# Mutating a nanobody against the alkaline shock protein of Caloramator

The target is the Caloramator alkaline shock protein, or possibly one domain of it: METEINVNEMGQVKIAPEVISLIASMAVSEVQGVSDLTAGFTGDMLEKVGVKSPGKGIKVQLGENEVLIDVYLIVEYGVVIPELAKEVQRKVKLSVETMTGINVTQVNVHIQGVNFQKEVKDDDKLKK

The starting nanobody, numbered sequentially along its chain, is: QVQLQESGGGLVQPGGSLRLSCAASGTKVRTSLLGWYRQAPGKERELVASILSDIIANYAESVEGRFTISRDNVKNTLYLQMNSLKPEDTAMYYCRDVFADSWGQGTQVTVSS

Predicted complex (target, then binder):
């Protein structure tokens, strides 16, 4: 299903949610402390978010000239989750708006888990 | 603190080419959302091209197929290759680090016969 989003006053520009998901996934990958975009496909795949789901762990809901984005991610051990989430929100919004001109009204961040592979470099080892 | 410095502008004949450079410090071009903007006399500043990652670039309709945005992560520099220049491309060109909301000082491009 193709979703219409008007980008300018001269005519219709239609942007597939898969393009927005790809942009969002690239923006998330640039946030330090994000381990993976996941679990949204395994835990929240109640809807078939397009048979061509473009962004792993990204759900896009399109309006007339706006978009709501849900991001499902695994974080690295030791991150300050509220700060990481705010940075994810900021970069996703800026990237989508800059690259598409579409207004991003919400970016909801869902922390699905923690990757412990980085713990060995911190003093916070297995609970000794 | 992000600092951006453009260069490479100048006077060129229609159909000519220029390459703009934007040297960045205080940020890594590899991990940022970068863009070239321009402002023609009497007009609002407009996005010309943007790049996120080495995979995704976006262009204004008026320059698509003629301009190419790229970056050199080693030199920490953003580029705009401008080919087949038209008088309508005459403007002050600015680079911007969108995540940092930082702008360069601009470089003038003038396309005239």
């Amino acid at each position: 299903m193709e979703t219409e989003i008007n980008v300018n006053e001269m005519g219709q520009v239609k942007i597939a949610p898969e393009v927005i998901s790809l942009i969002a996934s690239m923006a998330v990958s640039e946030v330090q402390g994000v381990s993976d975009l996941t679990a949204g496909f395994t835990g929240d795949m109640l809807e078939k978010v397009g048979v061509k789901s473009p962004g792993k762990g990204i759900k896009v809901q399109l309006g007339e000239n706006e978009v709501l984005i849900d991001v499902y991610l695994i974080v690295e051990y030791g991150v300050v989750i509220p700060e990481l989430a705010k940075e994810v929100q900021r970069k996703v919004k800026l990237s989508v708006e800059t690259m598409t001109g579409i207004n991003v009204t919400q970016v909801n961040v869902h922390i699905q888990g923690v990757n412990f592979q980085k713990e060995v470099k911190d003093d916070d080892k297995l609970k000794k | 603190q992000v600092q951006l410095q453009e260069s490479g502008g100048g006077l060129v004949q229609p159909g000519g080419s220029l390459r703009l450079s934007c040297a960045a410090s205080g940020t890594k071009v590899r991990t940022s959302l970068l863009g070239w903007y321009r402002q023609a006399p009497g007009k609002e500043r407009e996005l010309v091209a943007s790049i996120l990652s080495d995979i995704i670039a976006n262009y204004a309709e008026s320059v698509e197929g003629r301009f190419t945005i790229s970056r050199d992560n080693v030199k920490n520099t953003l580029y705009l290759q401008m080919n087949s220049l038209k008088p309508e491309d005459t403007a002050m060109y600015y680079c911007r680090d969108v995540f940092a909301d930082s702008w360069g000082q601009g470089t003038q491009v003038t396309v005239s016969s």

Every structure and outcome here is a computed prediction, and nothing was measured.

## Round 1: F99->D

The calculation strongly disfavors F99->D. In the starting design, F99 in the binder's CDR3 rests against target K91 and L94, and its backbone hydrogen-bonds to target R90. With aspartate, no reliable complex is predicted. A negative charge might seem to suit the nearby lysine and arginine, but it apparently cannot replace a broad nonpolar ring.

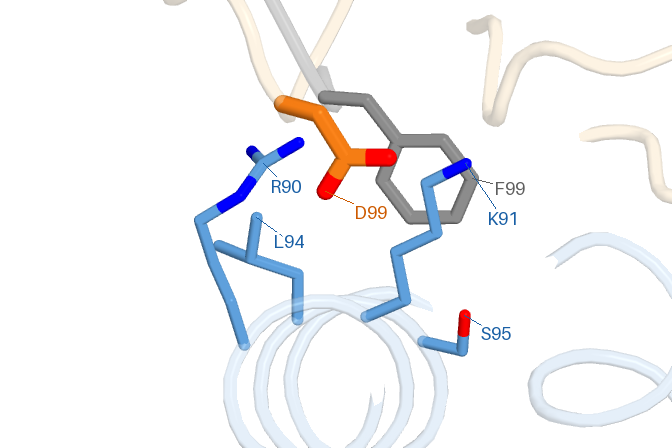
Binder F99->D laid onto the earlier pose near target R90, K91 and L94, with the old side chain gray, the new one orange and target residues blue. Dashes in these pictures mark polar contacts in a single prediction; only those that persist from model to model count as bonds in the text.

## Round 2: F99->E

F99->E is also heavily disfavored. Glutamate reaches one carbon farther than aspartate, yet the binder again finds no convincing placement. The ring's contacts with target L94 and K91, whose side chain is mostly hydrocarbon, probably matter more than an opposite charge.

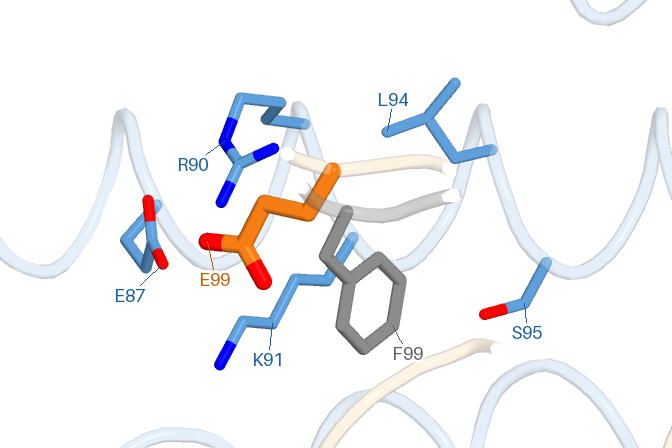
Binder F99->E laid onto the earlier pose beside target E87, R90, K91 and L94.

## Round 3: L52->F

The calculation favors L52->F, which becomes the running best. In the binder's CDR2, L52 touches target I23, M26, A27 and M99, a nonpolar patch spanning two helices. Phenylalanine keeps these contacts and reaches target S95, which binder F99 now touches too. The larger ring probably fills the patch more completely.

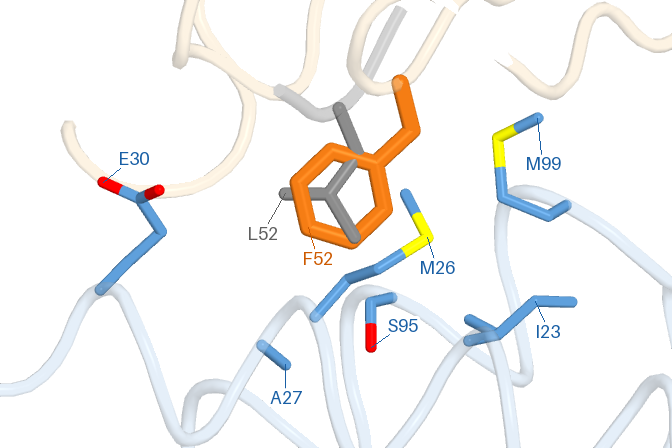
Binder L52->F among target I23, M26, A27, S95 and M99.

## Round 4: L33->R

L33->R is disfavored by a wide margin. Leucine at this CDR1 position lies against target S95, T98 and M99, while the arginine variant yields no trustworthy pose. A long, charged side chain is likely hard to bury against these uncharged residues.

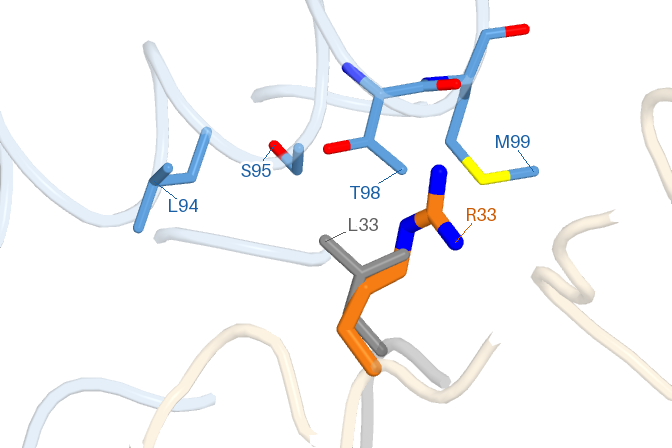
Binder L33->R laid onto the earlier pose next to target L94, S95, T98 and M99.

## Round 5: F99->W

F99->W is favored and joins F52 in the running best. Tryptophan preserves the contacts with target K91 and L94 and the backbone hydrogen bond to R90. It also extends to target A27 and E30, and hydrogen-bonds to S95, which phenylalanine only touched. Wider coverage across the two helices may explain the gain, though its effect is not separated from that of the new bond.

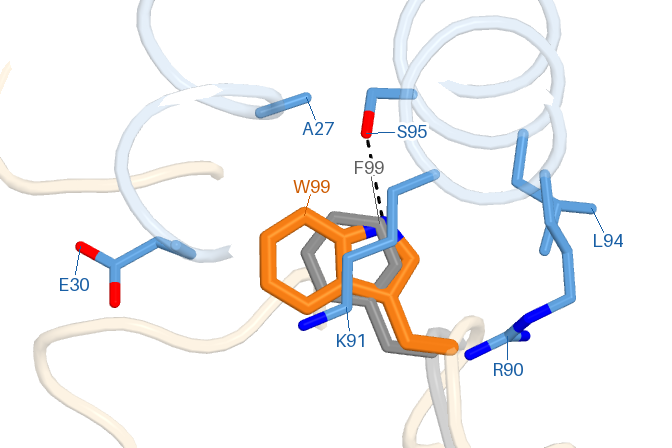
Binder F99->W amid target A27, E30, R90, K91, L94 and S95.

## Round 6: A57->G

The calculation favors A57->G, and the running best now carries F52, G57 and W99. This CDR2 residue only grazes target M99 before and after, so its own contacts do not explain the result.

The changes lie around it. Binder L47, S53 and I55 gain contacts with target T98, M26 and L22, respectively. Binder F52 leaves target I23, I56 leaves M99, and N58 loses a hydrogen bond to the T98 backbone. Glycine allows backbone angles that other residues resist, so it may let the loop settle differently.

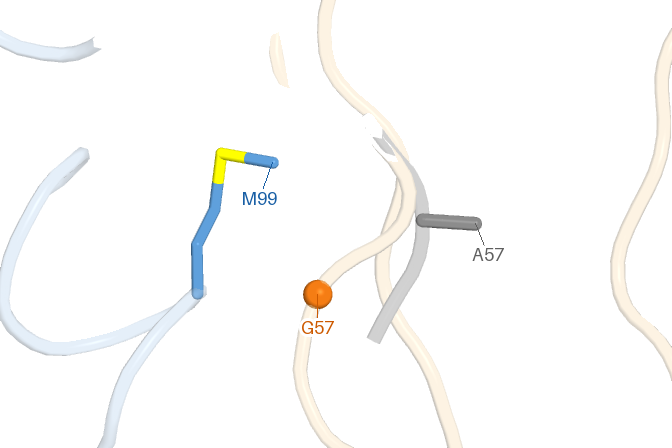
Binder A57->G beside target M99.

## Round 7: G57->D

G57->D is disfavored, so glycine stays. Aspartate likewise hardly meets target M99, but its neighbors shift. Binder S50 and I56 gain contact with M99, and F52 regains target I23. Meanwhile binder L47 leaves target T98, I55 leaves M99, and N58 loses its backbone-to-backbone hydrogen bond with M99. A side chain here seems to disturb the loop while offering little itself.

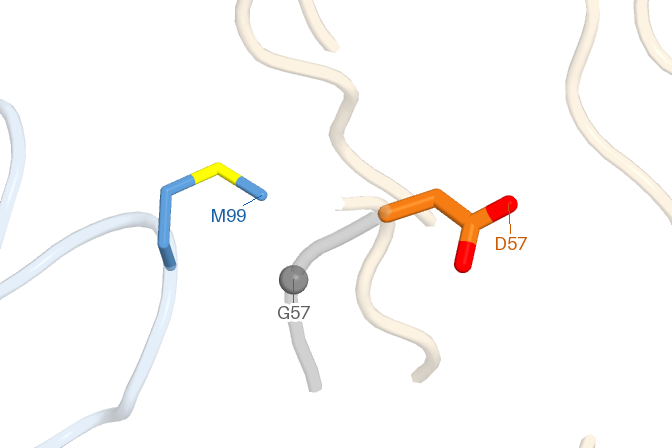
Binder G57->D beside target M99.

## Round 8: N58->L

The calculation is indifferent to N58->L, and the running best keeps asparagine. In CDR2, N58 pairs its backbone with that of target M99 and hydrogen-bonds to the backbone of T100. Leucine retains the pairing but trades the T100 bond for contacts with target I5 and T100, while binder F52 picks up target E30. The gains and the loss may simply cancel.

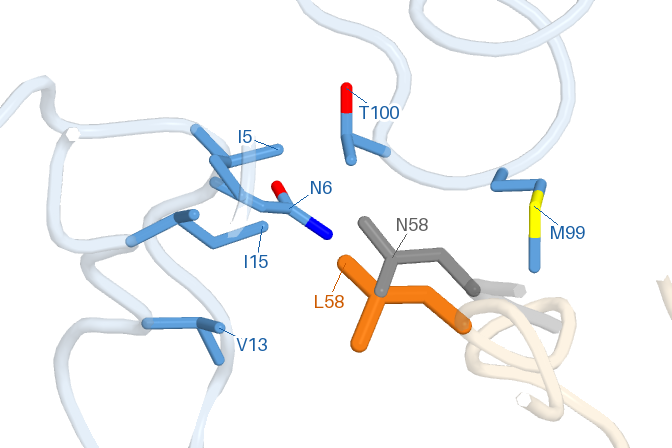
Binder N58->L near target I5, M99 and T100.

## Round 9: G57->T

G57->T is disfavored and is not carried forward. Threonine too only brushes target M99. Binder S50, F52 and I56 gain contacts with target M99, I23 and L22, respectively, but S53 loses M26 and I55 loses both L22 and M99. Alanine, aspartate and threonine all trail glycine, which suggests that loop shape matters more here than charge.

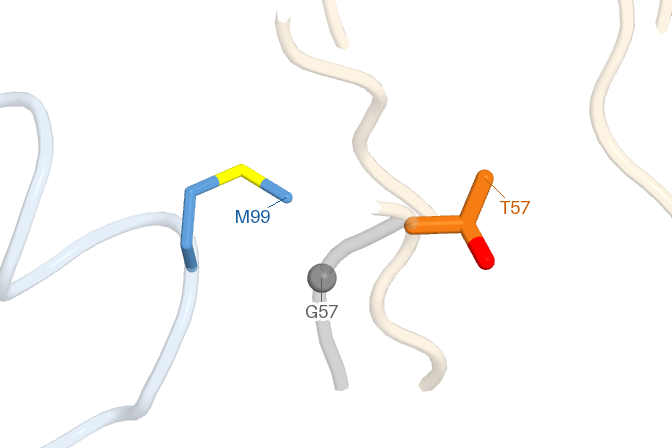
Binder G57->T beside target M99.

## Round 10: W99->F

Reversing the earlier mutation with W99->F is neither favored nor disfavored, so tryptophan remains. Phenylalanine now reaches target A27 and E30 as well as K91, L94 and S95. It keeps the backbone bond to R90 but lacks the hydrogen bond to S95. Binder F52 gains target E30, while T31 loses E30 and L33 loses L94.

With G57 present, either ring covers the same surface. That may be why tryptophan's earlier advantage fades, and it suggests the S95 bond is dispensable.

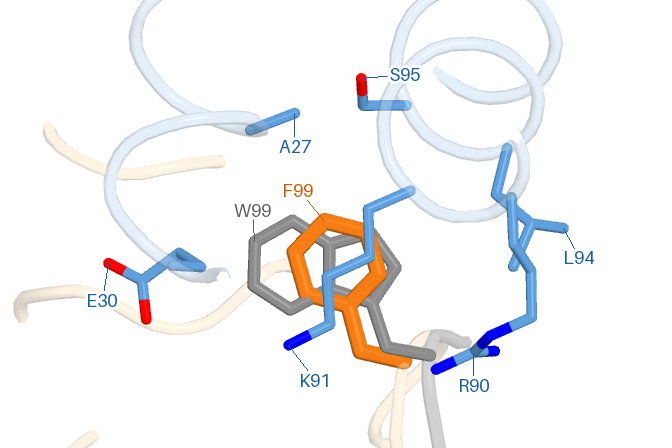
Binder W99->F amid target A27, E30, R90, K91, L94 and S95.

## Round 11: W99->Q

The calculation comes down hard against W99->Q. Tryptophan spans the target from A27 and E30 to K91 and L94, whereas glutamine leaves no dependable model of the complex. Because glutamine is neutral, charge alone seems not to explain the aspartate and glutamate results. What all three lack is a large, flat, nonpolar face.

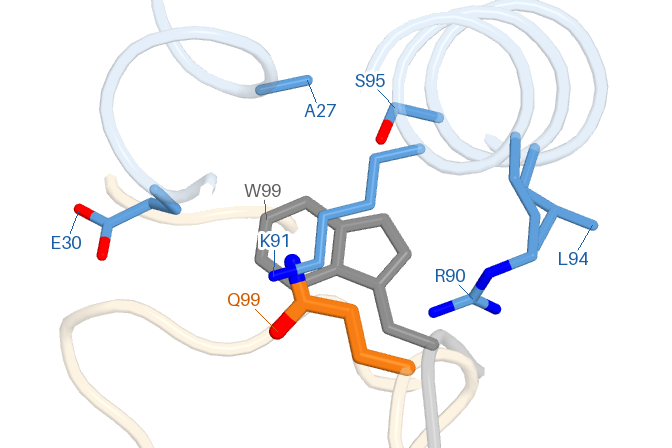
Binder W99->Q laid onto the earlier pose near target A27, E30, K91, L94 and S95.

## Round 12: N58->S

N58->S makes no real difference to the calculation, and asparagine is retained. Serine keeps the backbone pairing with target M99 and replaces the bond to T100 with another to the M99 backbone. Binder E61 also comes to touch target N8. Asparagine, leucine and serine fare alike, probably because the pairing they share needs no particular side chain.

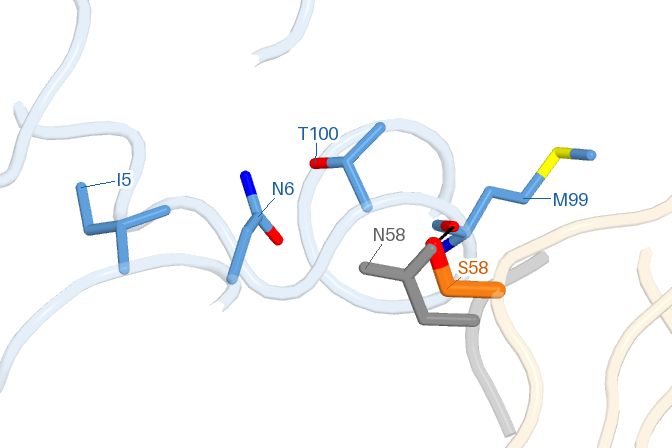
Binder N58->S near target I5, M99 and T100.

## Round 13: L33->S

L33->S is sharply disfavored. In the running best, binder L33 nestles against target L94, S95, T98 and M99. Serine makes only glancing contact with S95 and T98. Being small and polar, it probably leaves a gap where leucine supplies a close nonpolar fit.

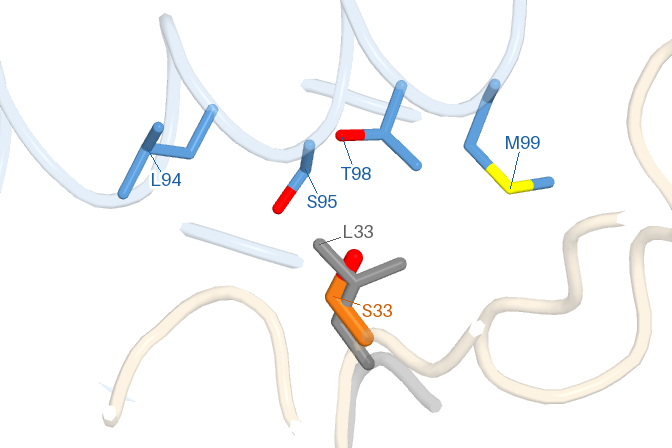
Binder L33->S facing target L94, S95, T98 and M99.

## Round 14: L33->H

The calculation strongly disfavors L33->H. Histidine still touches target S95, T98 and M99, and even hydrogen-bonds to S95. However, it no longer meets target L94, and binder V98 loses L94 as well. Together with arginine and serine, this suggests that the site needs leucine's shape and nonpolar character, for which a hydrogen bond is a poor substitute.

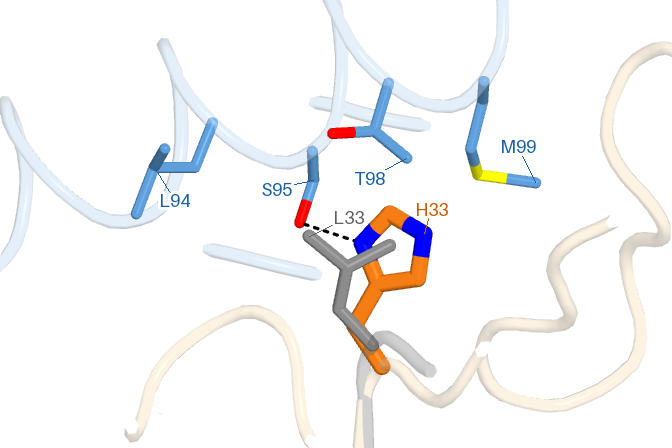
Binder L33->H facing target L94, S95, T98 and M99.

## Round 15: F52->Y

F52->Y is heavily disfavored, although it adds only a hydroxyl. Tyrosine hydrogen-bonds to the backbone of target M26 and still touches M26 and M99, but gives up A27 and S95. Binder S50 gains a hydrogen bond to the target T98 backbone, while T31 loses target E30. The hydroxyl probably displaces the ring from a site that suits purely nonpolar side chains.

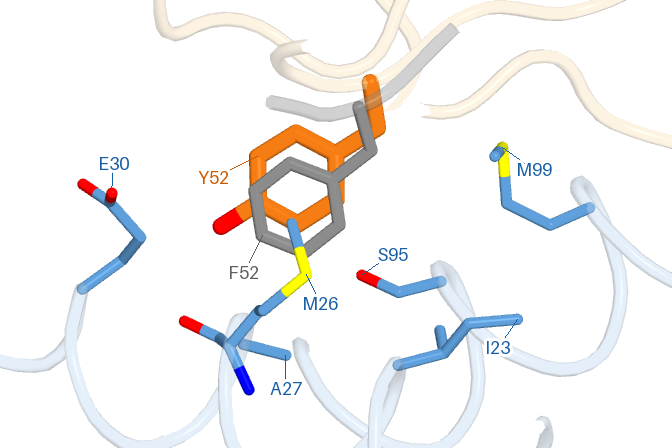
Binder F52->Y among target M26, A27, S95 and M99.

## The resulting design

The overall best is the design from round 6, combining L52->F, A57->G and F99->W. The calculation strongly favors it over the start and predicts its interface with confidence.

Its sequence is: QVQLQESGGGLVQPGGSLRLSCAASGTKVRTSLLGWYRQAPGKERELVASIFSDIIGNYAESVEGRFTISRDNVKNTLYLQMNSLKPEDTAMYYCRDVWADSWGQGTQVTVSS

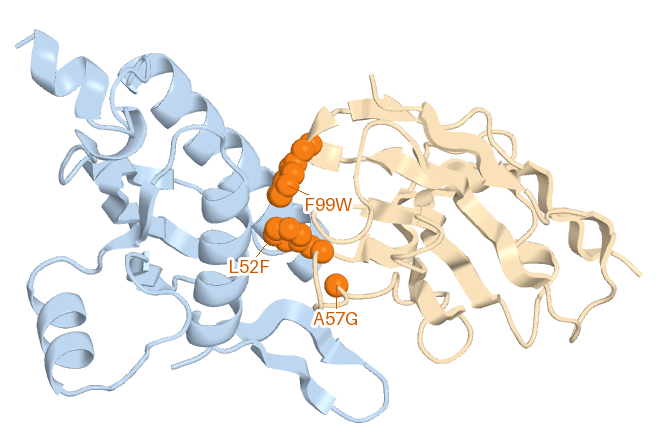
The final complex, with the target pale blue, the binder pale orange and the side chains that differ from the start as orange spheres.

## What this target wants from a binder

The predictions favor nonpolar coverage of two target helices, one bearing L22, M26 and A27, the other K91, L94, S95, T98 and M99. Binder positions 33, 52 and 99 carry this interface. Leucine is preferred at 33, and phenylalanine leads leucine at 52. Position 99 needs an aromatic ring, with tryptophan and phenylalanine about equal in the final setting. Binder T31, L47, S53, I55 and V98 add contacts, but their importance is untested.

Within CDR2, the predictions favor glycine at 57, probably for its backbone freedom. Position 58 accepts asparagine, leucine or serine, each pairing its backbone with target M99.

The choices to avoid are arginine, serine or histidine at 33, tyrosine at 52, aspartate or threonine at 57, and aspartate, glutamate or glutamine at 99. At 33 and 52, the modelled complexes suggest that a new hydrogen bond does not repay the loss of close nonpolar contact.